Shaping a minibinder against a DUF4399 domain

The binder covers a patch of strands and loops on a DUF4399 domain-containing protein from Cyanophyceae, where aromatic side chains and exposed backbone lie alongside charged groups. All structures and binding outcomes here come from computation, not experiment.

Target sequence: MKLKLIAISIVLGSVGSVENFQHFQNFQHLGGIGRLIGLISSQPSLAHESPGHHGGEGHGHSPMEIPDGQPIPQVDLVVHPDSIRGWNLEMRLTHFKLAPEHVNQEATLGEGHAHLYINGEKVTRIYGNWYYLSDLKPGRHQIRVGLTTNDHRDLVHQGQPIEDMEVIEVTSSGS

Starting binder, 65 residues: QAEAERRNDYLLRMFFNFFFGANDDDEYDKGISSEDLSEFMSKYRAGELTEEYVEALMAKYRAKQ

Predicted starting complex, target first:
């Protein structure tokens, strides 16, 4: 009841409907920013810098090769339809610890965070095992999560990124 | 149970986006104290985060304080 009450309070105390994540942003001024669950989940940083940096080496971060002879990190991405709207993304991790408290610090083997990509575009960091995703247009979307060190180097083993991908198909008719 | 875990991770992301930015391209750091960060992480690991706690913590660090 408590968490549903908080979500209901945002809806009831604000504008009545919270189906739209833009709706949540309108209530930041009222000090209810922490109650805008959809806002954080639906504020994708879709505005990546253009090309050059992301199309090649060099604007940031060389990969982190995980050497043979150690436990190899793995990620399994599971997509769950949300009971109301959108999807809940679950990362099931093996040999890897999410340690967001060390973000921007020198890499420690076996720990870090992740990045979400949609249709090849980097969207946001992921710090926990769950991420709420909404606002996909009708069509086919490739949802990819890749493991990253806390100093932002993508994990690679034997030349392969440590990542997983699922496809979400969104119908335009809803019927 | 899964819903409680999802909510806990939502609050985690809200906290880290506020203090450290959402992407690698953000040079955004509000300078949270080690004490406050440690307390936040302790509550996160215990499943004790609440919206009220996170809102109060973020308010402590807002630029207009």
């Amino acid at each position: 009841m408590k968490l549903k009450l908080i979500a209901i309070s945002i809806v009831l105390g604000s504008v009545g409907s919270v189906e739209n994540f833009q709706h949540f942003q309108n209530f930041q001024h009222l000090g209810g920013i922490g109650r805008l669950i959809g806002l954080i989940s639906s504020q994708p940083s879709l505005a990546h810098e253009s090309p050059g940096h992301h199309g090649g080496e060099g604007h940031g971060h060389s990969p982190m090769e995980i050497p043979d002879g150690q436990p190899i990190p793995q990620v399994d991405l599971v997509v769950h339809p949300d009971s109301i709207r959108g999807w809940n993304l679950e990362m099931r991790l093996t040999h890897f610890k999410l340690a967001p408290e060390h973000v921007n610090q020198e890499a420690t083997l076996g720990e870090g965070h992740a990045h979400l990509y949609i249709n090849g575009e980097k969207v946001t960091r992921i710090y926990g095992n769950w991420y709420y995703l909404s606002d996909l247009k009708p069509g086919r979307h490739q949802i990819r999560v890749g493991l990253t060190t806390n100093d932002h180097r993508d994990l690679v083993h034997q030349g392969q990124p440590i990542e997983d991908m699922e496809v979400i198909e969104v119908t335009s008719s809803g019927s | 149970q899964a819903e409680a875990e999802r909510r806990n991770d939502y609050l985690l992301r809200m906290f880290f986006n506020f203090f450290f930015g959402a992407n690698d391209d953000d040079e955004y750091d509000k300078g949270i104290s080690s004490e406050d960060l440690s307390e936040f992480m302790s509550k996160y690991r215990a499943g004790e985060l609440t919206e009220e706690y996170v809102e109060a913590l973020m308010a402590k660090y807002r630029a207009k304080q």

The starting binder is the first lead. Each candidate makes swaps in the current lead and is compared with it. Residues belong to the binder unless marked as the target's.

Candidate 1. Is E5N/Y10Q/Y44F an improvement or a regression in binding? Prediction: a large regression. In helix 1, E5 hydrogen-bonds to target W130 and Y10 rests on target I37, while Y44 in helix 2 grazes target G128. Shortening E5 and removing the Y10 ring may weaken those contacts, but the candidate finds no reliable pose to inspect.

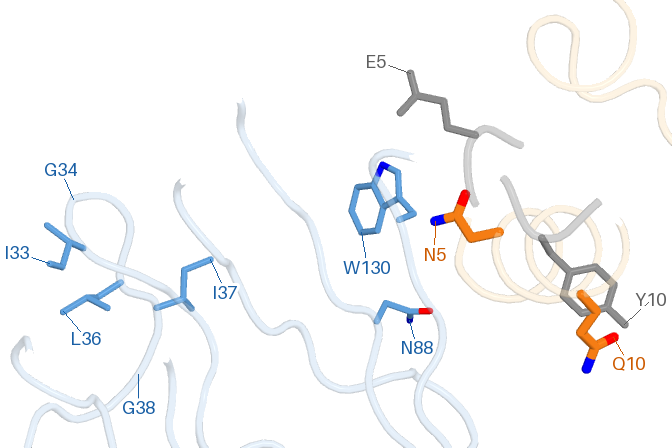
Y10Q and E5N near target I37, N88 and W130, with old side chains gray, new ones orange and target residues blue. In every panel, a dashed line is a polar contact in that particular model; a bond that most other predictions lack is treated as absent in the text.

Candidate 2. What does R6N/D9P/M14L do to binding? Prediction: the effect is strongly negative, with no dependable pose. In the lead, R6 lies against target N88 and W130, D9 hydrogen-bonds to the backbone of target N129 and W130, and M14 brushes target I33. Proline cannot make those bonds and tends to break helices, so it is a plausible suspect.

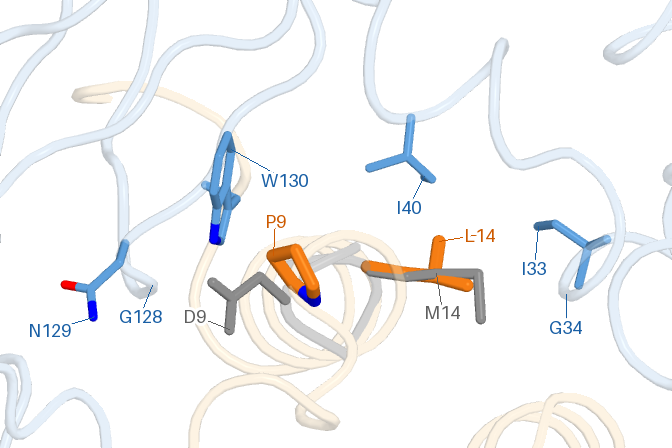
D9P and M14L overlaid on the earlier pose, near target I33, N129 and W130.

Candidate 3. Does binding get worse or better with E55R? Prediction: most likely neither. Reversing this helix 3 charge removes a salt bridge to target R35 and shifts the pose, leaving R55 without a lasting partner. The bridge appears dispensable, and the lead stays.

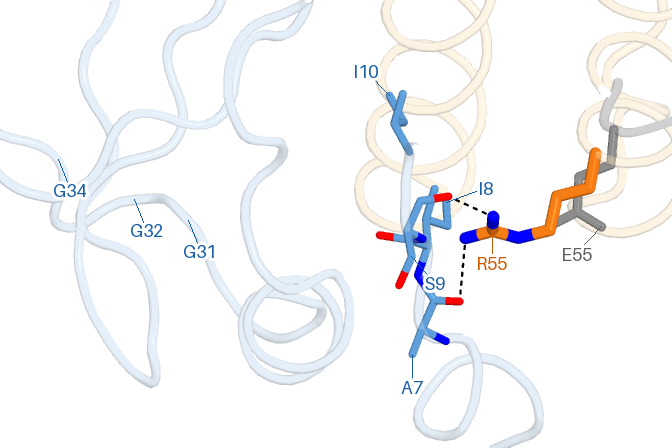
E55R near target I8, S9, I10 and G32.

Candidate 4. Is the binder worse after D9N/F16L/M58L? Prediction: yes, far worse, and its placement becomes uncertain. D9N removes the charge from a backbone-binding side chain, and F16L removes the helix 1 ring lying against target P100, E101 and Y127. Either could matter more than M58L in helix 3, where the lead makes no stable contact.

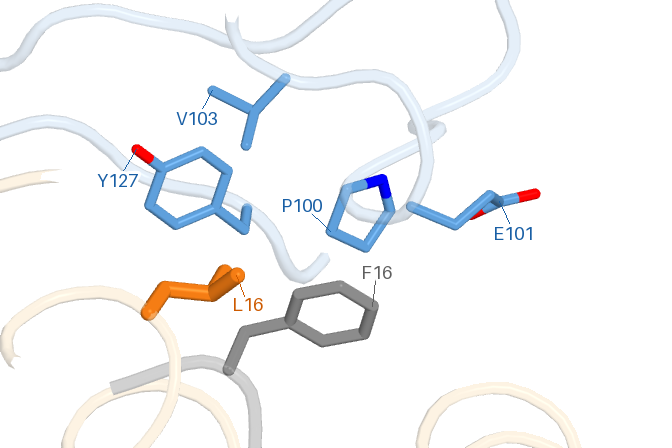
F16L beside target P100, E101, V103 and Y127.

Candidate 5. True or false: Y10W/L12Y/R13I binds less tightly than the current lead. Prediction: true, much less tightly, with no convincing pose. In helix 1, Y10 meets target I37, L12 meets target P100 and Y127, and R13 meets target Y131. Larger rings may crowd this face, and isoleucine lacks arginine's reach, but the effects cannot be separated.

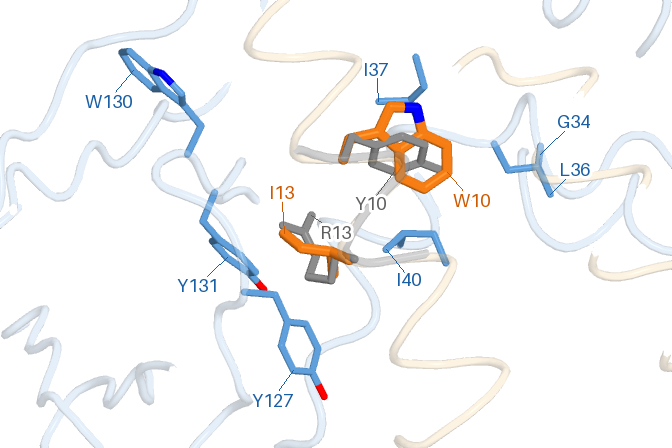
Y10W and R13I overlaid on the earlier pose, near target I37, Y127 and Y131.

Candidate 6. Does R13K/A22P/E55R improve binding or set it back? Prediction: it sets it back. As the pose moves, K13 still meets target Y131, while R55 loses the bridge to target R35. In the loop, P22 keeps a backbone bond to target R125 but loses the one to target T124. Since E55R alone is neutral, suspicion falls on the other swaps, perhaps on proline's missing backbone NH.

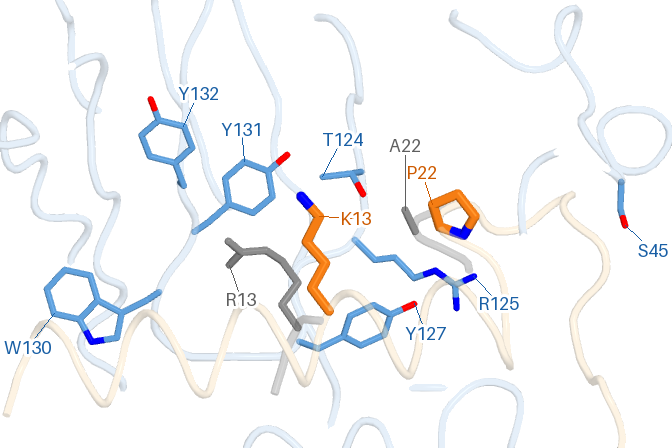
R13K and A22P near target T124, R125 and Y131.

Candidate 7. What is the effect of M14E on binding? Prediction: positive. This helix 1 methionine only skims target I33, and the glutamate has no consistent partner here. However, the pose shifts and R13 gains a hydrogen bond to target Y131, so the benefit may be indirect. This becomes the current lead.

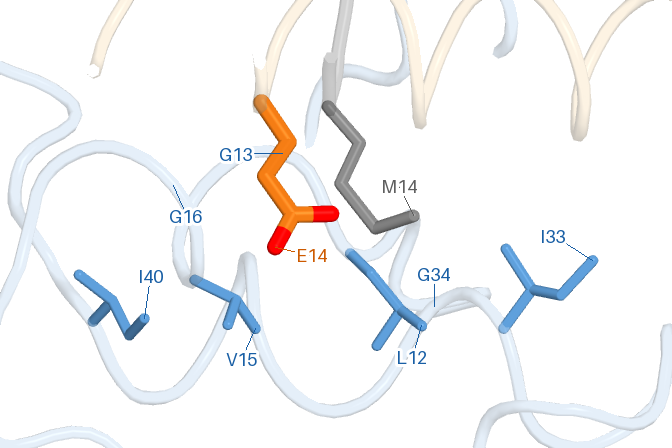
M14E near target I33, G34 and I40.

Candidate 8. Is binding better or worse with D25F? Prediction: probably neither. The loop aspartate has no regular target contact, and the new ring merely brushes target E57 in a shifted pose. It seems to find little to bury itself against, and the swap is not kept.

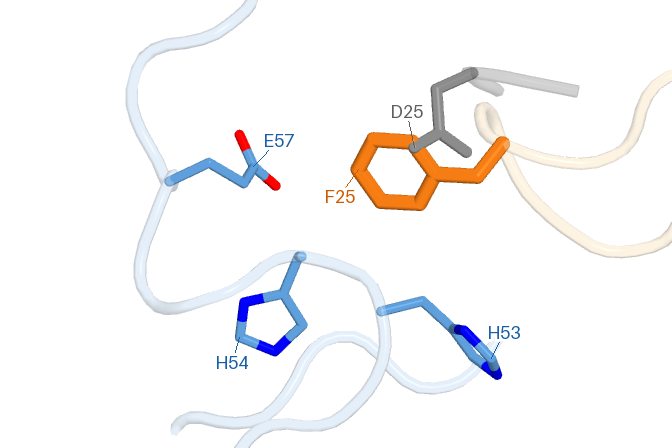
D25F near target H53, H54 and E57, with the old binder overlaid on the new pose.

Candidate 9. Does L12D make this a worse binder? Prediction: yes, by a wide margin, leaving no reliable pose. L12 nestles against target P100 and Y127. Aspartate is shorter, charged and costly to strip of water, so this lone swap suggests that the site needs nonpolar packing.

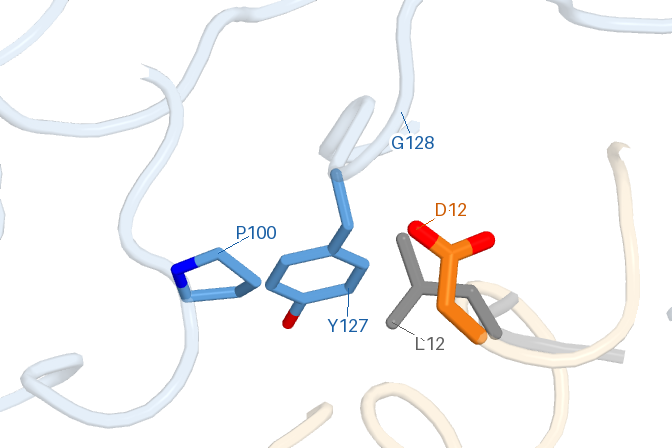
L12D overlaid on the earlier pose, near target P100, Y127 and G128.

Candidate 10. True or false: E14Q/F16Y/R62I loosens binding. Prediction: true, and greatly. Y16 keeps target P100 and Y127 and hydrogen-bonds to the former's backbone, but loses contact with target E101. Q14 has no steady partner, and I62 gives up a faint helix 3 contact with target E19. The pose shifts, breaking the bonds from R13 to target Y131 and from the F20 backbone to target R125. The new bond may come at their expense.

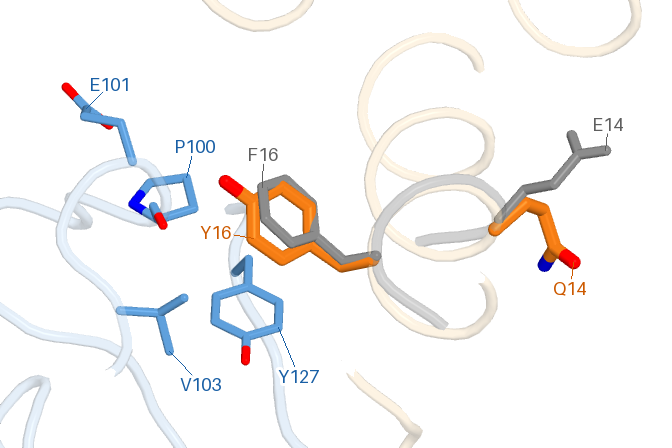
F16Y and E14Q with target P100, E101 and Y127, the old binder overlaid on the new pose.

Candidate 11. For binding, is F16E/D24E/R45K an improvement or a regression? Prediction: a severe regression, without a trustworthy pose. D24 in the loop pairs with target K122, and R45 in helix 2 with target E101; both swaps preserve charge but alter geometry. F16E is more drastic, replacing a packed ring with an acid near target E101, where repulsion is possible.

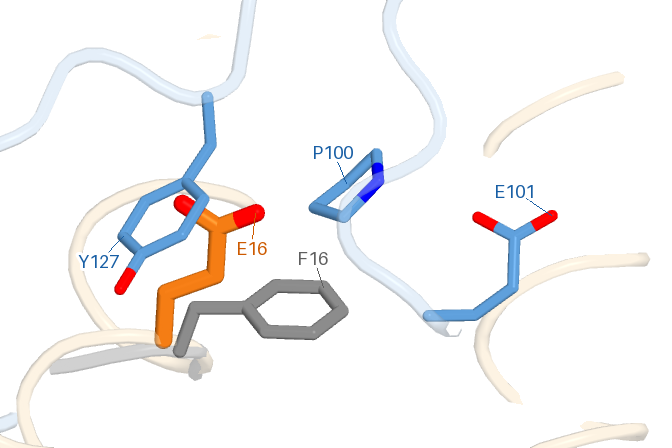
F16E overlaid on the earlier pose, beside target P100, E101 and Y127.

Candidate 12. How does Y10N affect binding? Prediction: negatively. Y10 has no persistent contact in this lead, and N10 only grazes target Y132. The pose moves and R13 loses its bond to target Y131, so the tyrosine may help indirectly, perhaps by supporting helix 1.

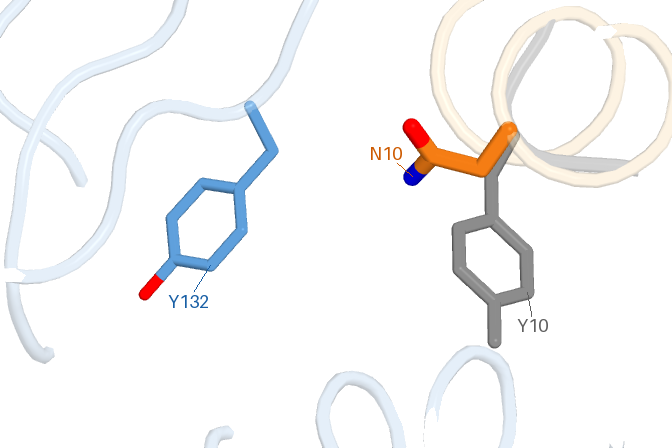
Y10N near target Y132, with the old binder overlaid on the new pose.

Candidate 13. Does binding get worse or better with R6M/R13Q/F20Y? Prediction: better, most likely. M6 preserves the packing on target N88 and W130, and Y20 keeps target V103 and the backbone bond to target R125. R13 touched target I37 and bonded to target Y131 and Y132; Q13 instead bonds to the backbone of target R125 and Y127, lying against target Y127 and Y131. In the adjusted pose, Y10 bonds to target N88 and meets target W130 and Y131. Glutamine's amide suits exposed backbone, though no single swap can take the credit. All three enter the current lead.

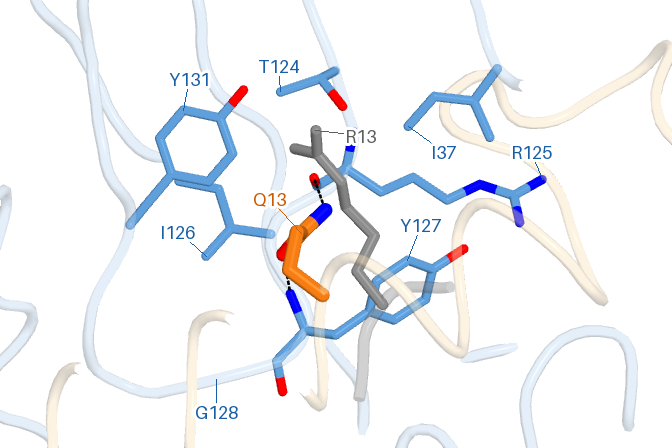
R13Q among target R125, Y127 and Y131.

Candidate 14. Is the binder worse after E27I? Prediction: no, it binds about the same. The pose shifts, but neither side chain at this loop position holds a target contact, which probably explains the indifference. The lead is unchanged.

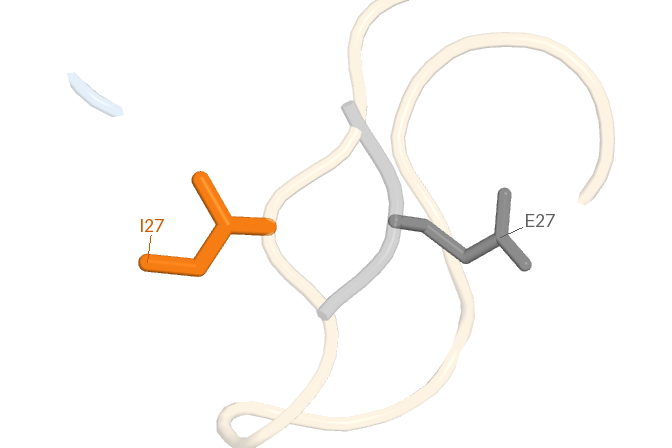
E27I with the old binder overlaid on the new pose and no target residue close enough to draw.

Candidate 15. True or false: E5F/M6S/F18I binds less tightly than the current lead. Prediction: true. F5 turns a glancing contact with target W130 into packing on target N88, W130 and Y132. But S6 loses methionine's contacts, I18 loses a light touch on target L36, and the shifted Y10 leaves target N88, W130 and Y131. The added ring apparently cannot repay these helix 1 losses.

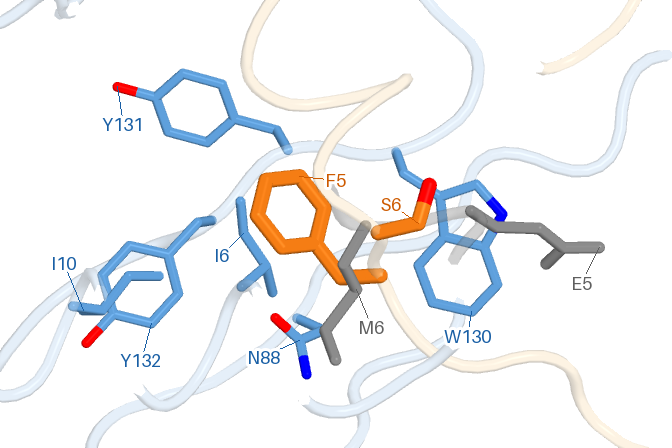
E5F and M6S near target N88, W130 and Y132, with the old binder overlaid on the new pose.

Candidate 16. Is A2S/M6F/M41F a gain or a loss for binding? Prediction: a large loss. S2 drops a faint contact with target W130, while F41 in helix 2 adds target P100 to its contact with target E101. F6 retains target N88 and W130 and adds target F21, F24 and Q28. In the altered pose, E3, R7 and Y10 also meet those target phenylalanines, but Y10 loses target N88, W130 and Y131. The extra packing may displace more valuable contacts.

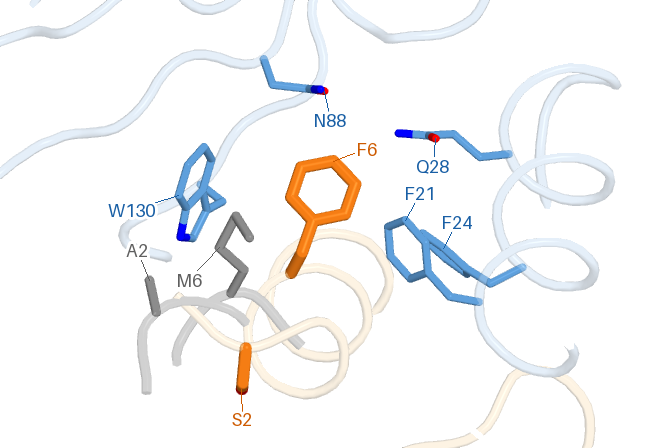
M6F and A2S with target F21, F24, N88 and W130.

Candidate 17. What is the effect of I32V on binding? Prediction: neutral. Trimming one carbon from this loop residue shifts the pose, but neither version engages the target consistently. The swap is left behind.

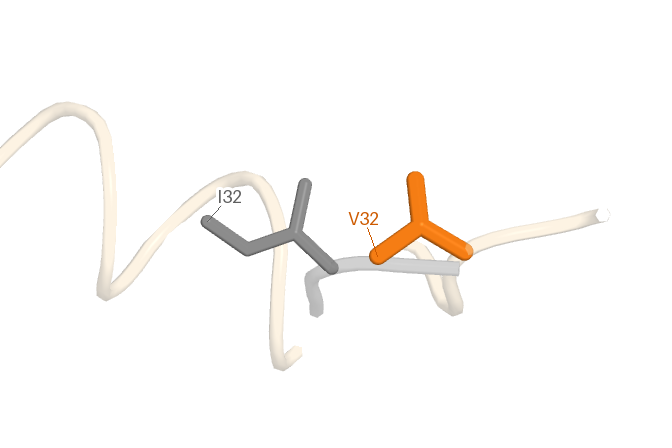
I32V, with no target residue near enough to be shown.

Candidate 18. Is binding worse or better with E55R in this lead? Prediction: most likely neither. E55 now lacks a stable partner, whereas R55 rests on target I37, and the shift lets E14 touch and hydrogen-bond to target S41. These additions bring no clear benefit, so the lead stands.

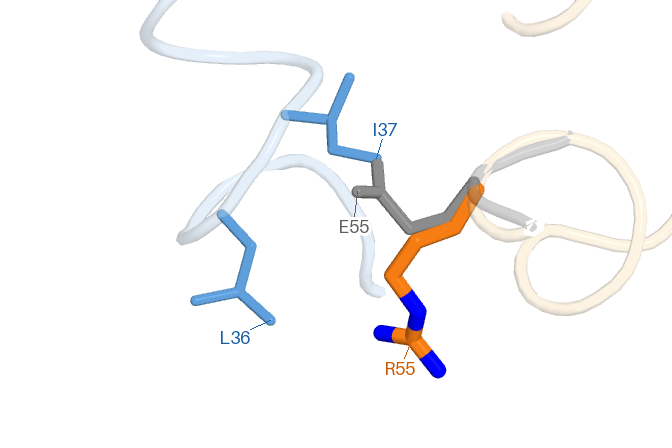
E55R near target L36 and I37, with the old binder overlaid on the new pose.

The best design is candidate 13, carrying R6M/R13Q/M14E/F20Y. It has a confidently modelled interface and is predicted to bind far better than the start.

Final binder: QAEAEMRNDYLLQEFFNFFYGANDDDEYDKGISSEDLSEFMSKYRAGELTEEYVEALMAKYRAKQ

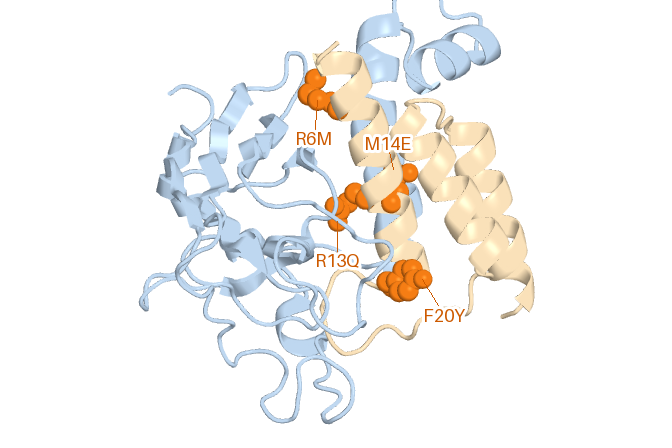
The final complex, with the target pale blue, the binder pale orange and side chains that differ from the start as orange spheres.

The predictions favor an interface carried by helix 1. They favor leucine at 12, the clearest single-swap lesson, and phenylalanine at 16 against target P100 and Y127, with an aromatic at 20 on target V103. Around target N88 and W130, they favor methionine at 6 and tyrosine at 10. Aspartate at 9 and glutamine at 13 supply hydrogen bonds to target backbone, and glutamate is preferred to methionine at 14. The loop backbone at 21 to 23 bonds to target R125 and Y127, while D24 and R45 pair with target K122 and E101. Many of these preferences rest on combined swaps and remain tentative.

The predictions argue against an acid at 12 and asparagine at 10 and, less directly, against proline at 9 or 22, replacing F16, or additions that pull Y10 from its partners. The swaps tried at 25, 27, 32 and 55 make little computed difference on their own.